# Side-chain replacements in a minibinder against mycothiol acetyltransferase

The target was mycothiol acetyltransferase from Actinomycetes.

Target sequence: MSADLTFRQPHENDHARVLAALGPWWGGLKGEAGAKERALLVPRLYFQHFTTTSRLAERPDGTLAAFLIGFVSQTDPDTAYIHFVGVDPELHGQGIGRSLYEWFFGQVRGSGVRRVKCITSPQNTASRAYHARLGFEVSDVLPDYDGPGLDRVAFSRGIAA

Starting binder sequence: SELTKDEREDILDDLAEEIDEFKELLKEAENGDNSEETEEYIRKAFERIMDLARRLAGNEKDAIALVFLMWRKNQ

Computed backbone of the complex, before any changes:
């Protein structure tokens, strides 16, 4: 059964709530250092300048359940990008991640976007399978994408007008 | 109620991710990270894995078998 969630646009003050989730939602992996590394991916600017293409989900008691941060590319306005997605592990298995992706496709389609892109690490086989199931094309491993030894796999999906 | 195909796939995707993360937590514990906090995350992750597996398999015995098979395939 799906959780009874409310979905809304983020506000700047939601940045602190997302930061607080970056430790526990990833199982405490690599301890506080791991949480800080994940925090570098979610600077405050996303909650200042990219909120119309981003989404939060909240439980009835107001606690954070999930989020998606994305935007339309300034360089290529036909393309949108999903930057970071998180779902509270206690709510896994309810399709919340899929519904956030589907919301994003609809949201950016209205802006004339024709393609959605995102990336993951090559070792994340669950993510590669997940994105393929959502209709993304999955690239070969892209060596040194984010610098030496920082390989990525890219995902790309067309969205119909 | 019976699971739809989409619901089953959503559970499988999250279960695969949870198993990958659980393996990493165990490696940290084996490398000497035995804090109470790490032990609590391990216990909670195991419970979520079994809960997801039970939703797919319908009973404890088949849930255990499913987790074992998925553990092997993600090697």

Nothing here was measured in an experiment; all structures and binding effects were computed.

## Around target R133 and H92

The first mutant was D13->N, in the binder's first helix, where D13 lay against target Y130 and formed a salt bridge with target R133. Predicted binding was weaker. No reliable binding pose emerged, but a neutral amide presumably gave up the charge pairing without adding useful surface.

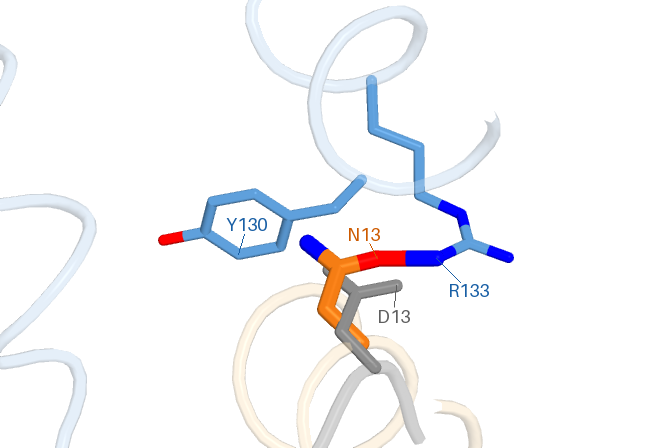
D13->N beside target Y130 and R133, with the old side chain gray, the new one orange and target residues blue. Each close-up shows one of several predicted models, with close polar atoms joined by dashes; the text goes by what most predictions agree on, which may be fewer bonds.

L52->Y changed a second-helix leucine that rested on target H92. The result was a large predicted loss. The complex could not be modelled with confidence, though tyrosine may have been too bulky for the space.

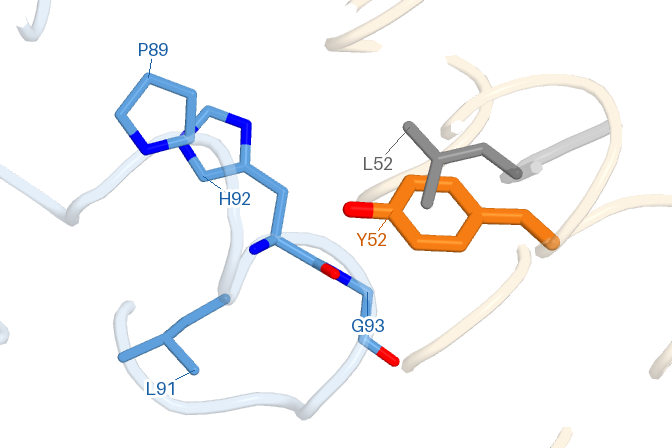
L52->Y with target P89, L91, H92 and G93.

L52->S put a small polar residue at the same contact with target H92. Predicted binding was much weaker, and the pose was uncertain. Together, the two mutants suggested a preference for a medium-sized nonpolar side chain.

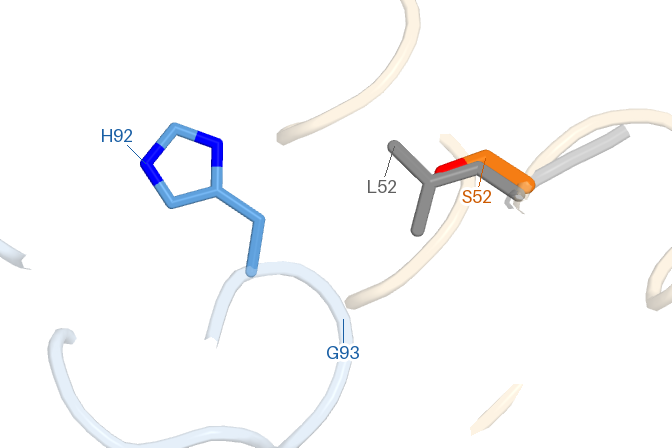
L52->S with target H92 and G93.

D13->N/Y41->E/L52->W altered the contacts with target Y130, R133 and H92, along with a second-helix tyrosine that covered target P24, G27 and G28. It brought a large predicted loss. With no trustworthy pose and three simultaneous replacements, the share due to Y41->E remained unknown.

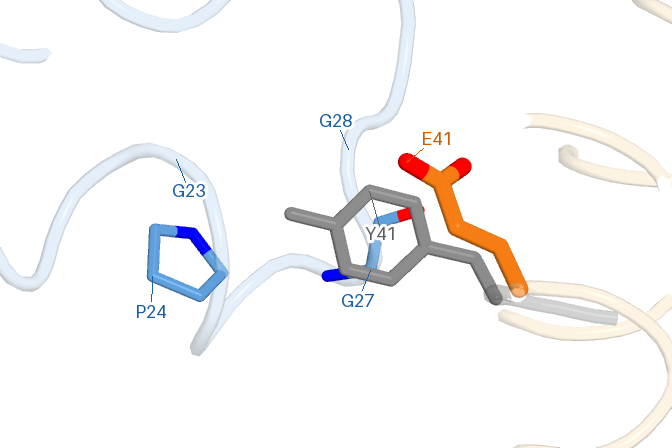
Y41->E, laid onto the earlier design's pose, with target G23, P24, G27 and G28.

E9->K reversed the charge of a first-helix residue salt-bridged to target R133. Predicted binding fell sharply. The binder's placement was unresolved, but repulsion between lysine and arginine was a plausible cause.

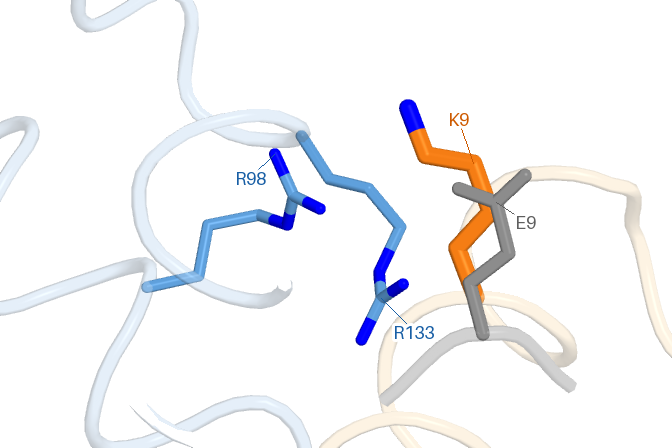
E9->K with target R98 and R133.

D10->E/E17->R/E21->A changed three first-helix acids. Binder D10 touched target G95 and paired with target R98, while binder E17 and E21 only grazed target A126 and W26, respectively. This mutant was predicted to bind far more weakly. It gave no dependable structure, and no single replacement could be blamed.

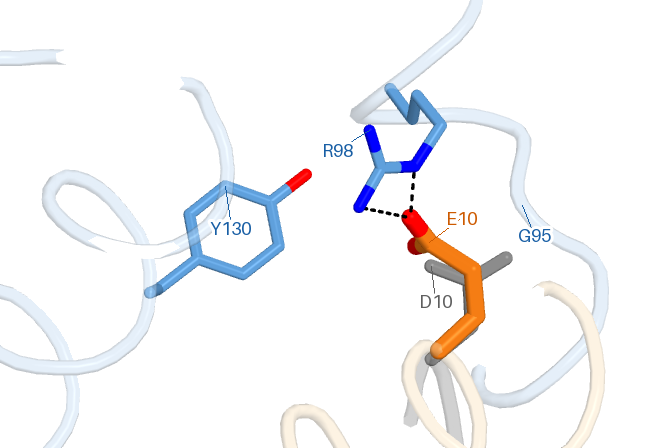
D10->E with target G95, R98 and Y130.

D13->K placed a positive charge where the aspartate had met target Y130 and R133. The predicted loss was large. Although the new contacts were unclear, a like charge beside the arginine would explain why lysine fared worse than asparagine.

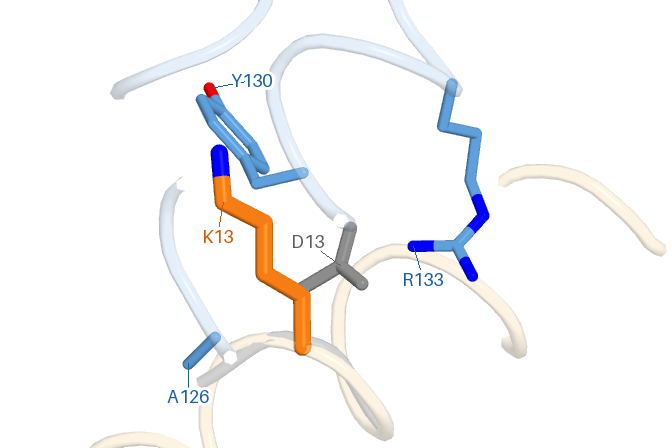
D13->K, laid onto the earlier design's pose, with target A126, Y130 and R133.

E18->S shortened a first-helix glutamate that lay against target H92 and hydrogen-bonded to it. Much weaker binding was predicted. No pose was convincing, but serine was probably too short to reach the histidine and lacked the carboxylate that suited it.

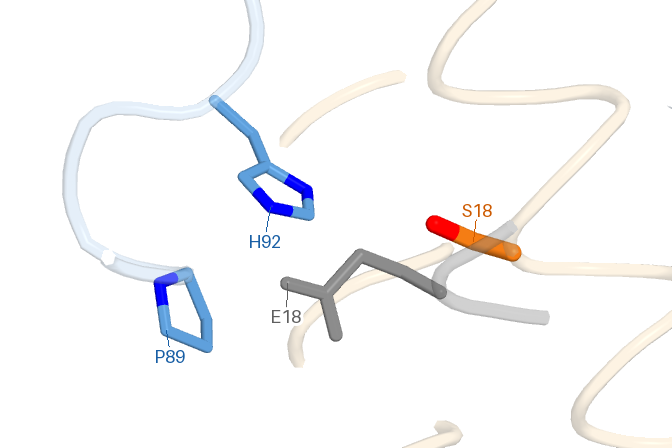
E18->S with target P89 and H92.

R48->Y replaced a second-helix arginine running along target P89 and E90. Predicted binding dropped steeply, and the geometry was left in doubt. A rigid, neutral ring was likely a poor substitute for a flexible cation beside a glutamate. The starting design remained the current lead.

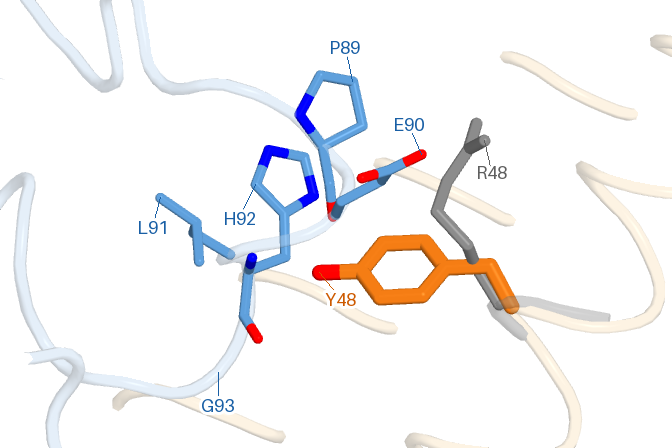
R48->Y, laid onto the earlier design's pose, with target P89 through G93.

## The target surface from N124 to R133

E17->W introduced a large aromatic group where the binder's glutamate had only brushed target A126. Predicted binding was stronger, and this mutant became the current lead. The tryptophan settled against target N124, A126 and S127. Its broad ring probably covered surface that the glutamate had left unused, without sacrificing an established interaction.

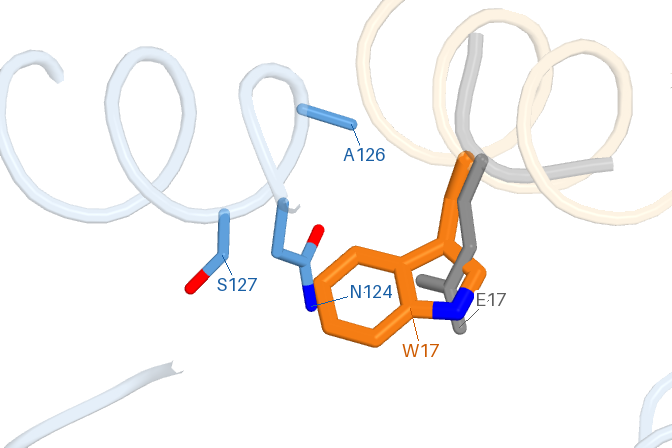
E17->W with target N124, A126 and S127.

On that background, D13->Y replaced the aspartate that touched target Y130 and formed a salt bridge with target R133. It gave a predicted gain and joined E17->W in the current lead. The tyrosine lay against target A129, Y130 and R133. Meanwhile, binder D6 picked up contact with target R98, plus a salt bridge and a backbone hydrogen bond with target R133. Position 13 therefore did not require an acid: the ring apparently supplied packing that asparagine could not, while other acids paired with the arginine.

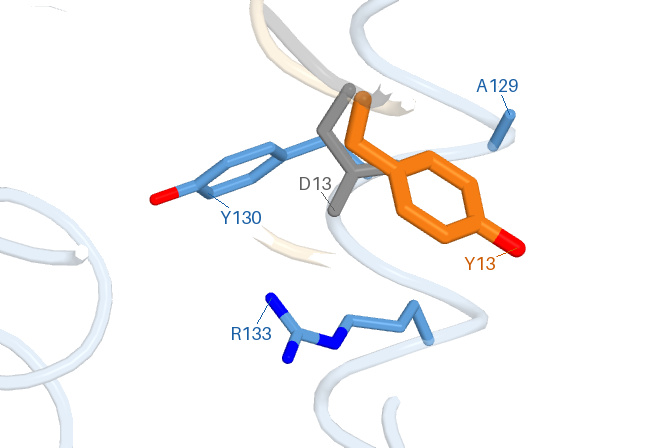
D13->Y with target A129, Y130 and R133.

## Target R98, E90 and the loop around L29

D6->E lengthened the first-helix acid that now touched target R98 and bonded to target R133. Predicted binding was essentially unchanged, so the current lead kept D6. The glutamate retained the backbone hydrogen bond, but its salt bridge went to target R98, and it sat near the like charge of target E102. These changes may have roughly cancelled out.

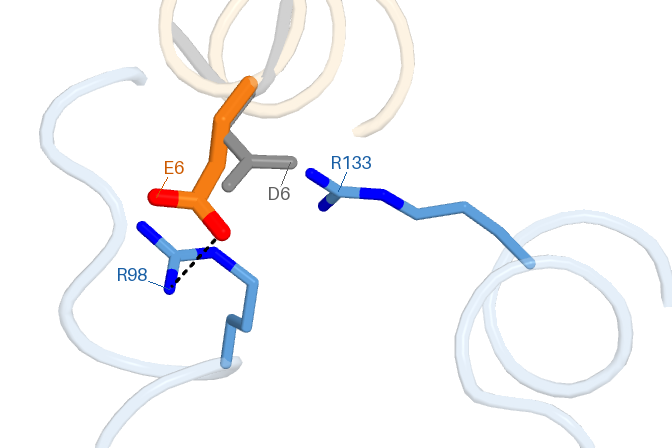
D6->E with target R98 and R133.

D6->S/I11->T/Y13->I replaced that same aspartate, an isoleucine resting on target G93, and the tyrosine against target A129, Y130 and R133. A large predicted loss followed. No credible pose was found; losing the charge, the nonpolar contact or the ring could each have contributed.

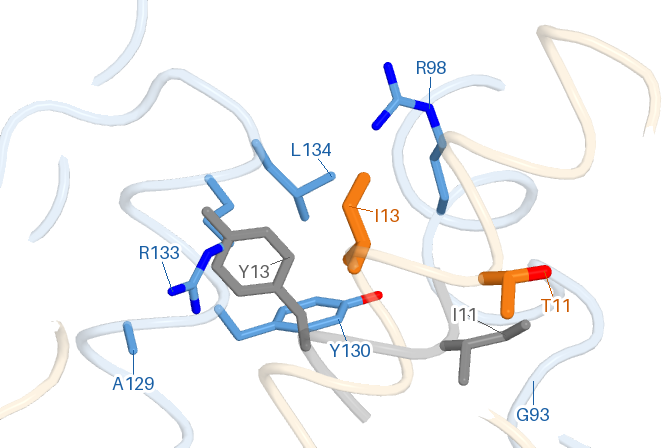
Y13->I and I11->T with target G93, R98, A129, Y130 and R133.

In E9->Q/L25->F/R48->G, binder E9 had paired with target R133, and binder L25 had touched target L29. Binder R48 lay along target P89 and E90 and, in the current lead, formed a salt bridge with the latter. Predicted binding was far weaker. The pose was unreliable, and the removal of two charge pairs could not be separated from the added bulk at position 25.

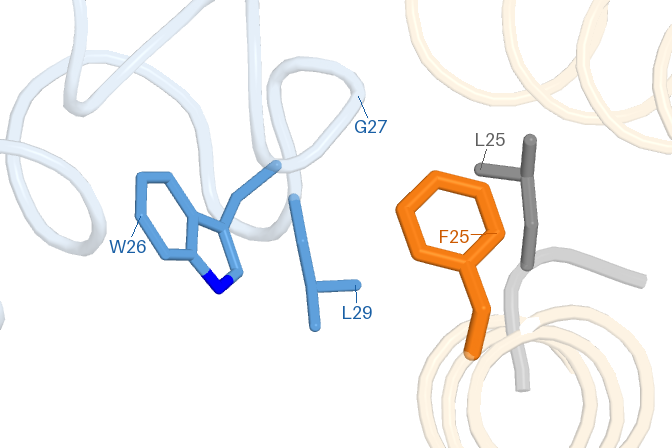
L25->F with target W26, G27 and L29.

R48->A trimmed only the arginine at target P89 and E90. This alone caused a large predicted loss. Alanine made no lasting contact with the target. Since alanine generally suits helices, the likely cause was the missing reach and charge, consistent with the tyrosine result here.

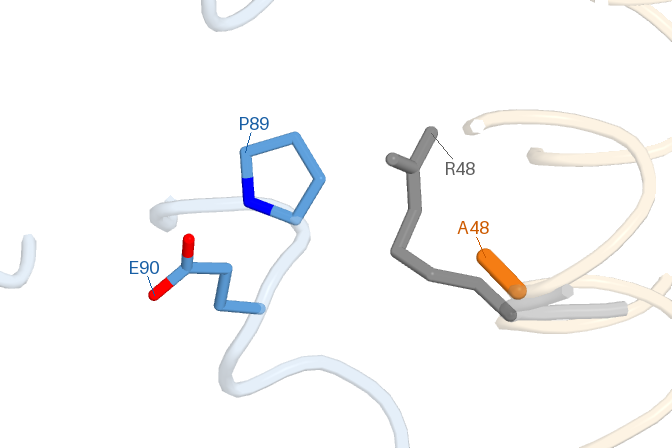
R48->A with target P89 and E90.

E21->F replaced a glutamate in marginal contact with target W25 and W26. The mutant showed weaker predicted binding. Phenylalanine did rest on target W26 and G27, and binder D10, Y13 and W17 gained packing with target R98, A126 and H92, respectively. However, binder Y13 lost contact with target A129 and R133, and binder D6 lost its backbone hydrogen bond to that arginine. The ring may have shifted the helix, trading away more valuable interactions further along it.

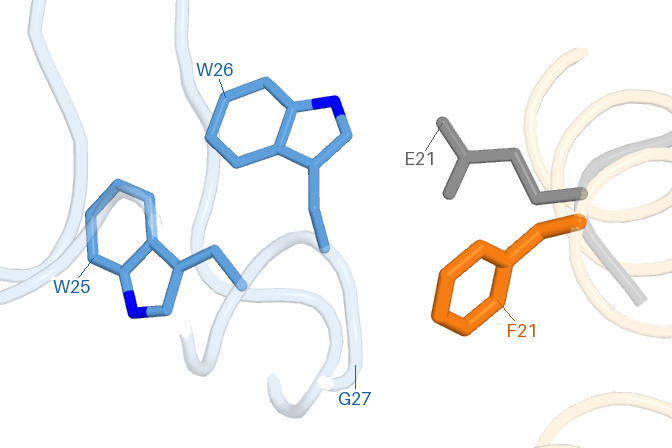
E21->F with target W25, W26 and G27.

## The target loops at H92 and N124

E18->Y/E28->Q/E60->P changed three binder glutamates. The first was hydrogen-bonded to target H92, the second touched target L29 and bonded to the backbone of target K30, and the third had no steady target contact. The predicted loss was large, with no well-defined complex to explain it. Tyrosine might have disrupted the histidine contact, or proline might have distorted the binder's third helix.

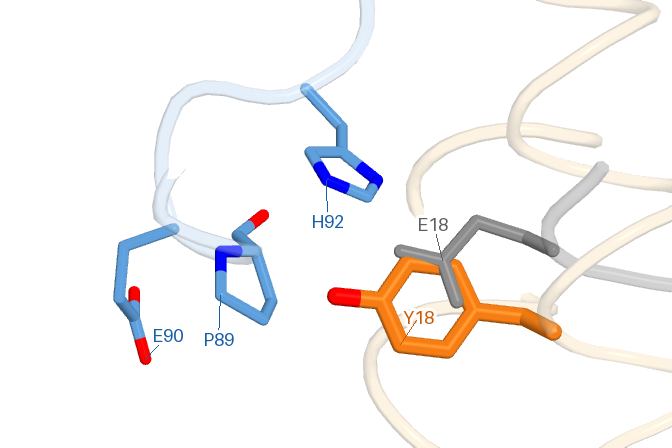
E18->Y with target P89, E90 and H92.

E9->D/D20->Q/N34->D involved the glutamate paired with target R133, a first-helix aspartate that touched target A126 and bonded to its backbone, and a loop residue with no regular target contact. Stronger binding was predicted, and all three replacements entered the current lead. Binder Q20 kept the packing and formed hydrogen bonds with target N124 and the backbone of target T125 and A126. Binder D9 scarcely reached target R133, binder D34 stayed unengaged, and binder E24 lost contact with target L29. Glutamine's longer reach and ability to both donate and accept hydrogen bonds offered a plausible explanation, but no mutant isolated it.

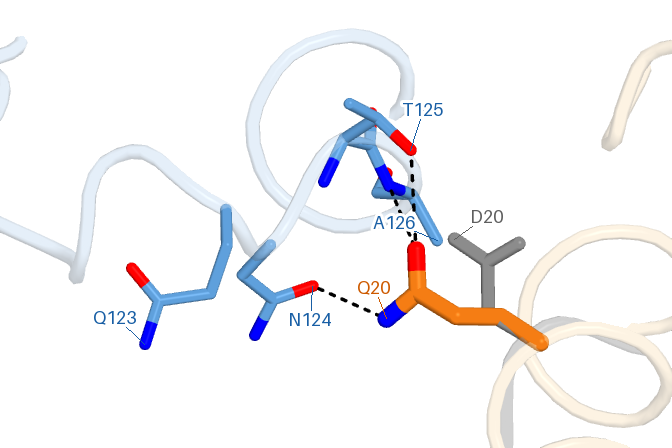
D20->Q with target Q123, N124, T125 and A126.

A16->L/E18->D/E21->Q changed a first-helix alanine that grazed target A126, the glutamate bonded to target H92, and a glutamate now resting on target L29. Predicted binding stayed about level, and the current lead was retained. Binder L16 only skimmed target A126 and A129, binder D18 preserved the histidine interactions, and binder Q21 lay against target W26. Elsewhere, binder E24 regained target L29, binder R48 moved its packing from target E90 to H92, and binder W17 lost a contact with target Y130. The contacts seemed to have been redistributed with little net effect.

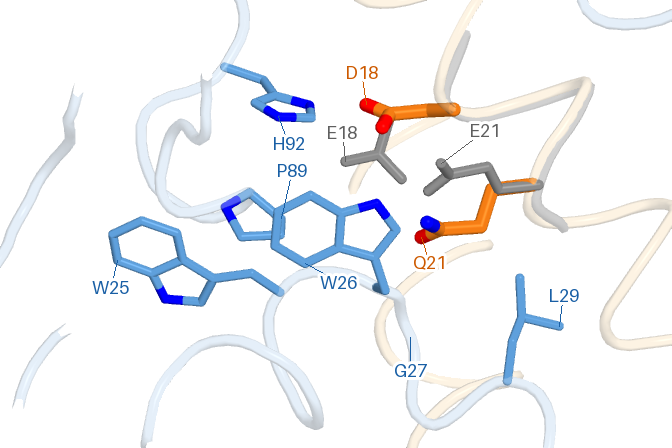
E21->Q and E18->D with target W26, L29, P89 and H92.

## The interface as a whole

The best design carried E9->D/D13->Y/E17->W/D20->Q/N34->D. Its predicted binding was much stronger than that of the starting design, and its interface was modelled with confidence.

Final binder sequence: SELTKDERDDILYDLAWEIQEFKELLKEAENGDDSEETEEYIRKAFERIMDLARRLAGNEKDAIALVFLMWRKNQ

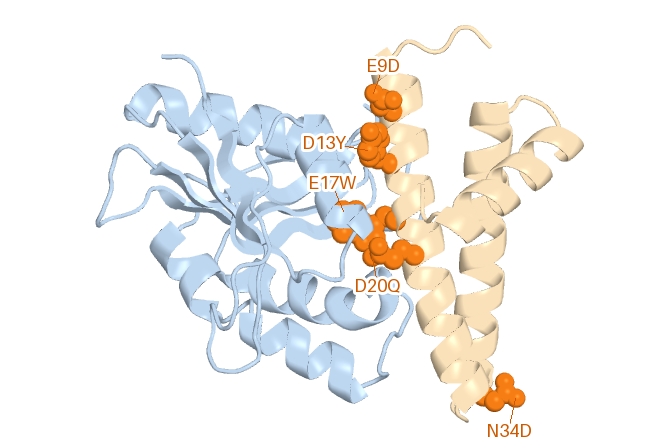
The final complex, with the target pale blue, the binder pale orange and side chains that differ from the start as orange spheres.

The predictions favored aromatic side chains at binder positions 13 and 17, covering the target helix from A126 to R133. Beside them, acids at binder positions 6 and 10 paired with the target's R98 and R133 patch, and glutamine at 20 bonded to target N124 through A126, although its individual benefit was unproven.

Along target P89 to G93, they favored a long cation at binder position 48, leucine at 52, and an acid at 18 able to bond to target H92. Binder I11, D14 and R55 also met target G93, while binder L25, E28 and Y41 lined the target stretch from P24 to K30; none of these six was tested alone.

The predictions disfavored positive charge at binder positions 9 and 13 near target R133, a bulky ring or small polar residue at 52, serine at 18, and removal of the arginine at 48. They also disfavored phenylalanine at 21, where new local packing came with lost contacts elsewhere on the helix.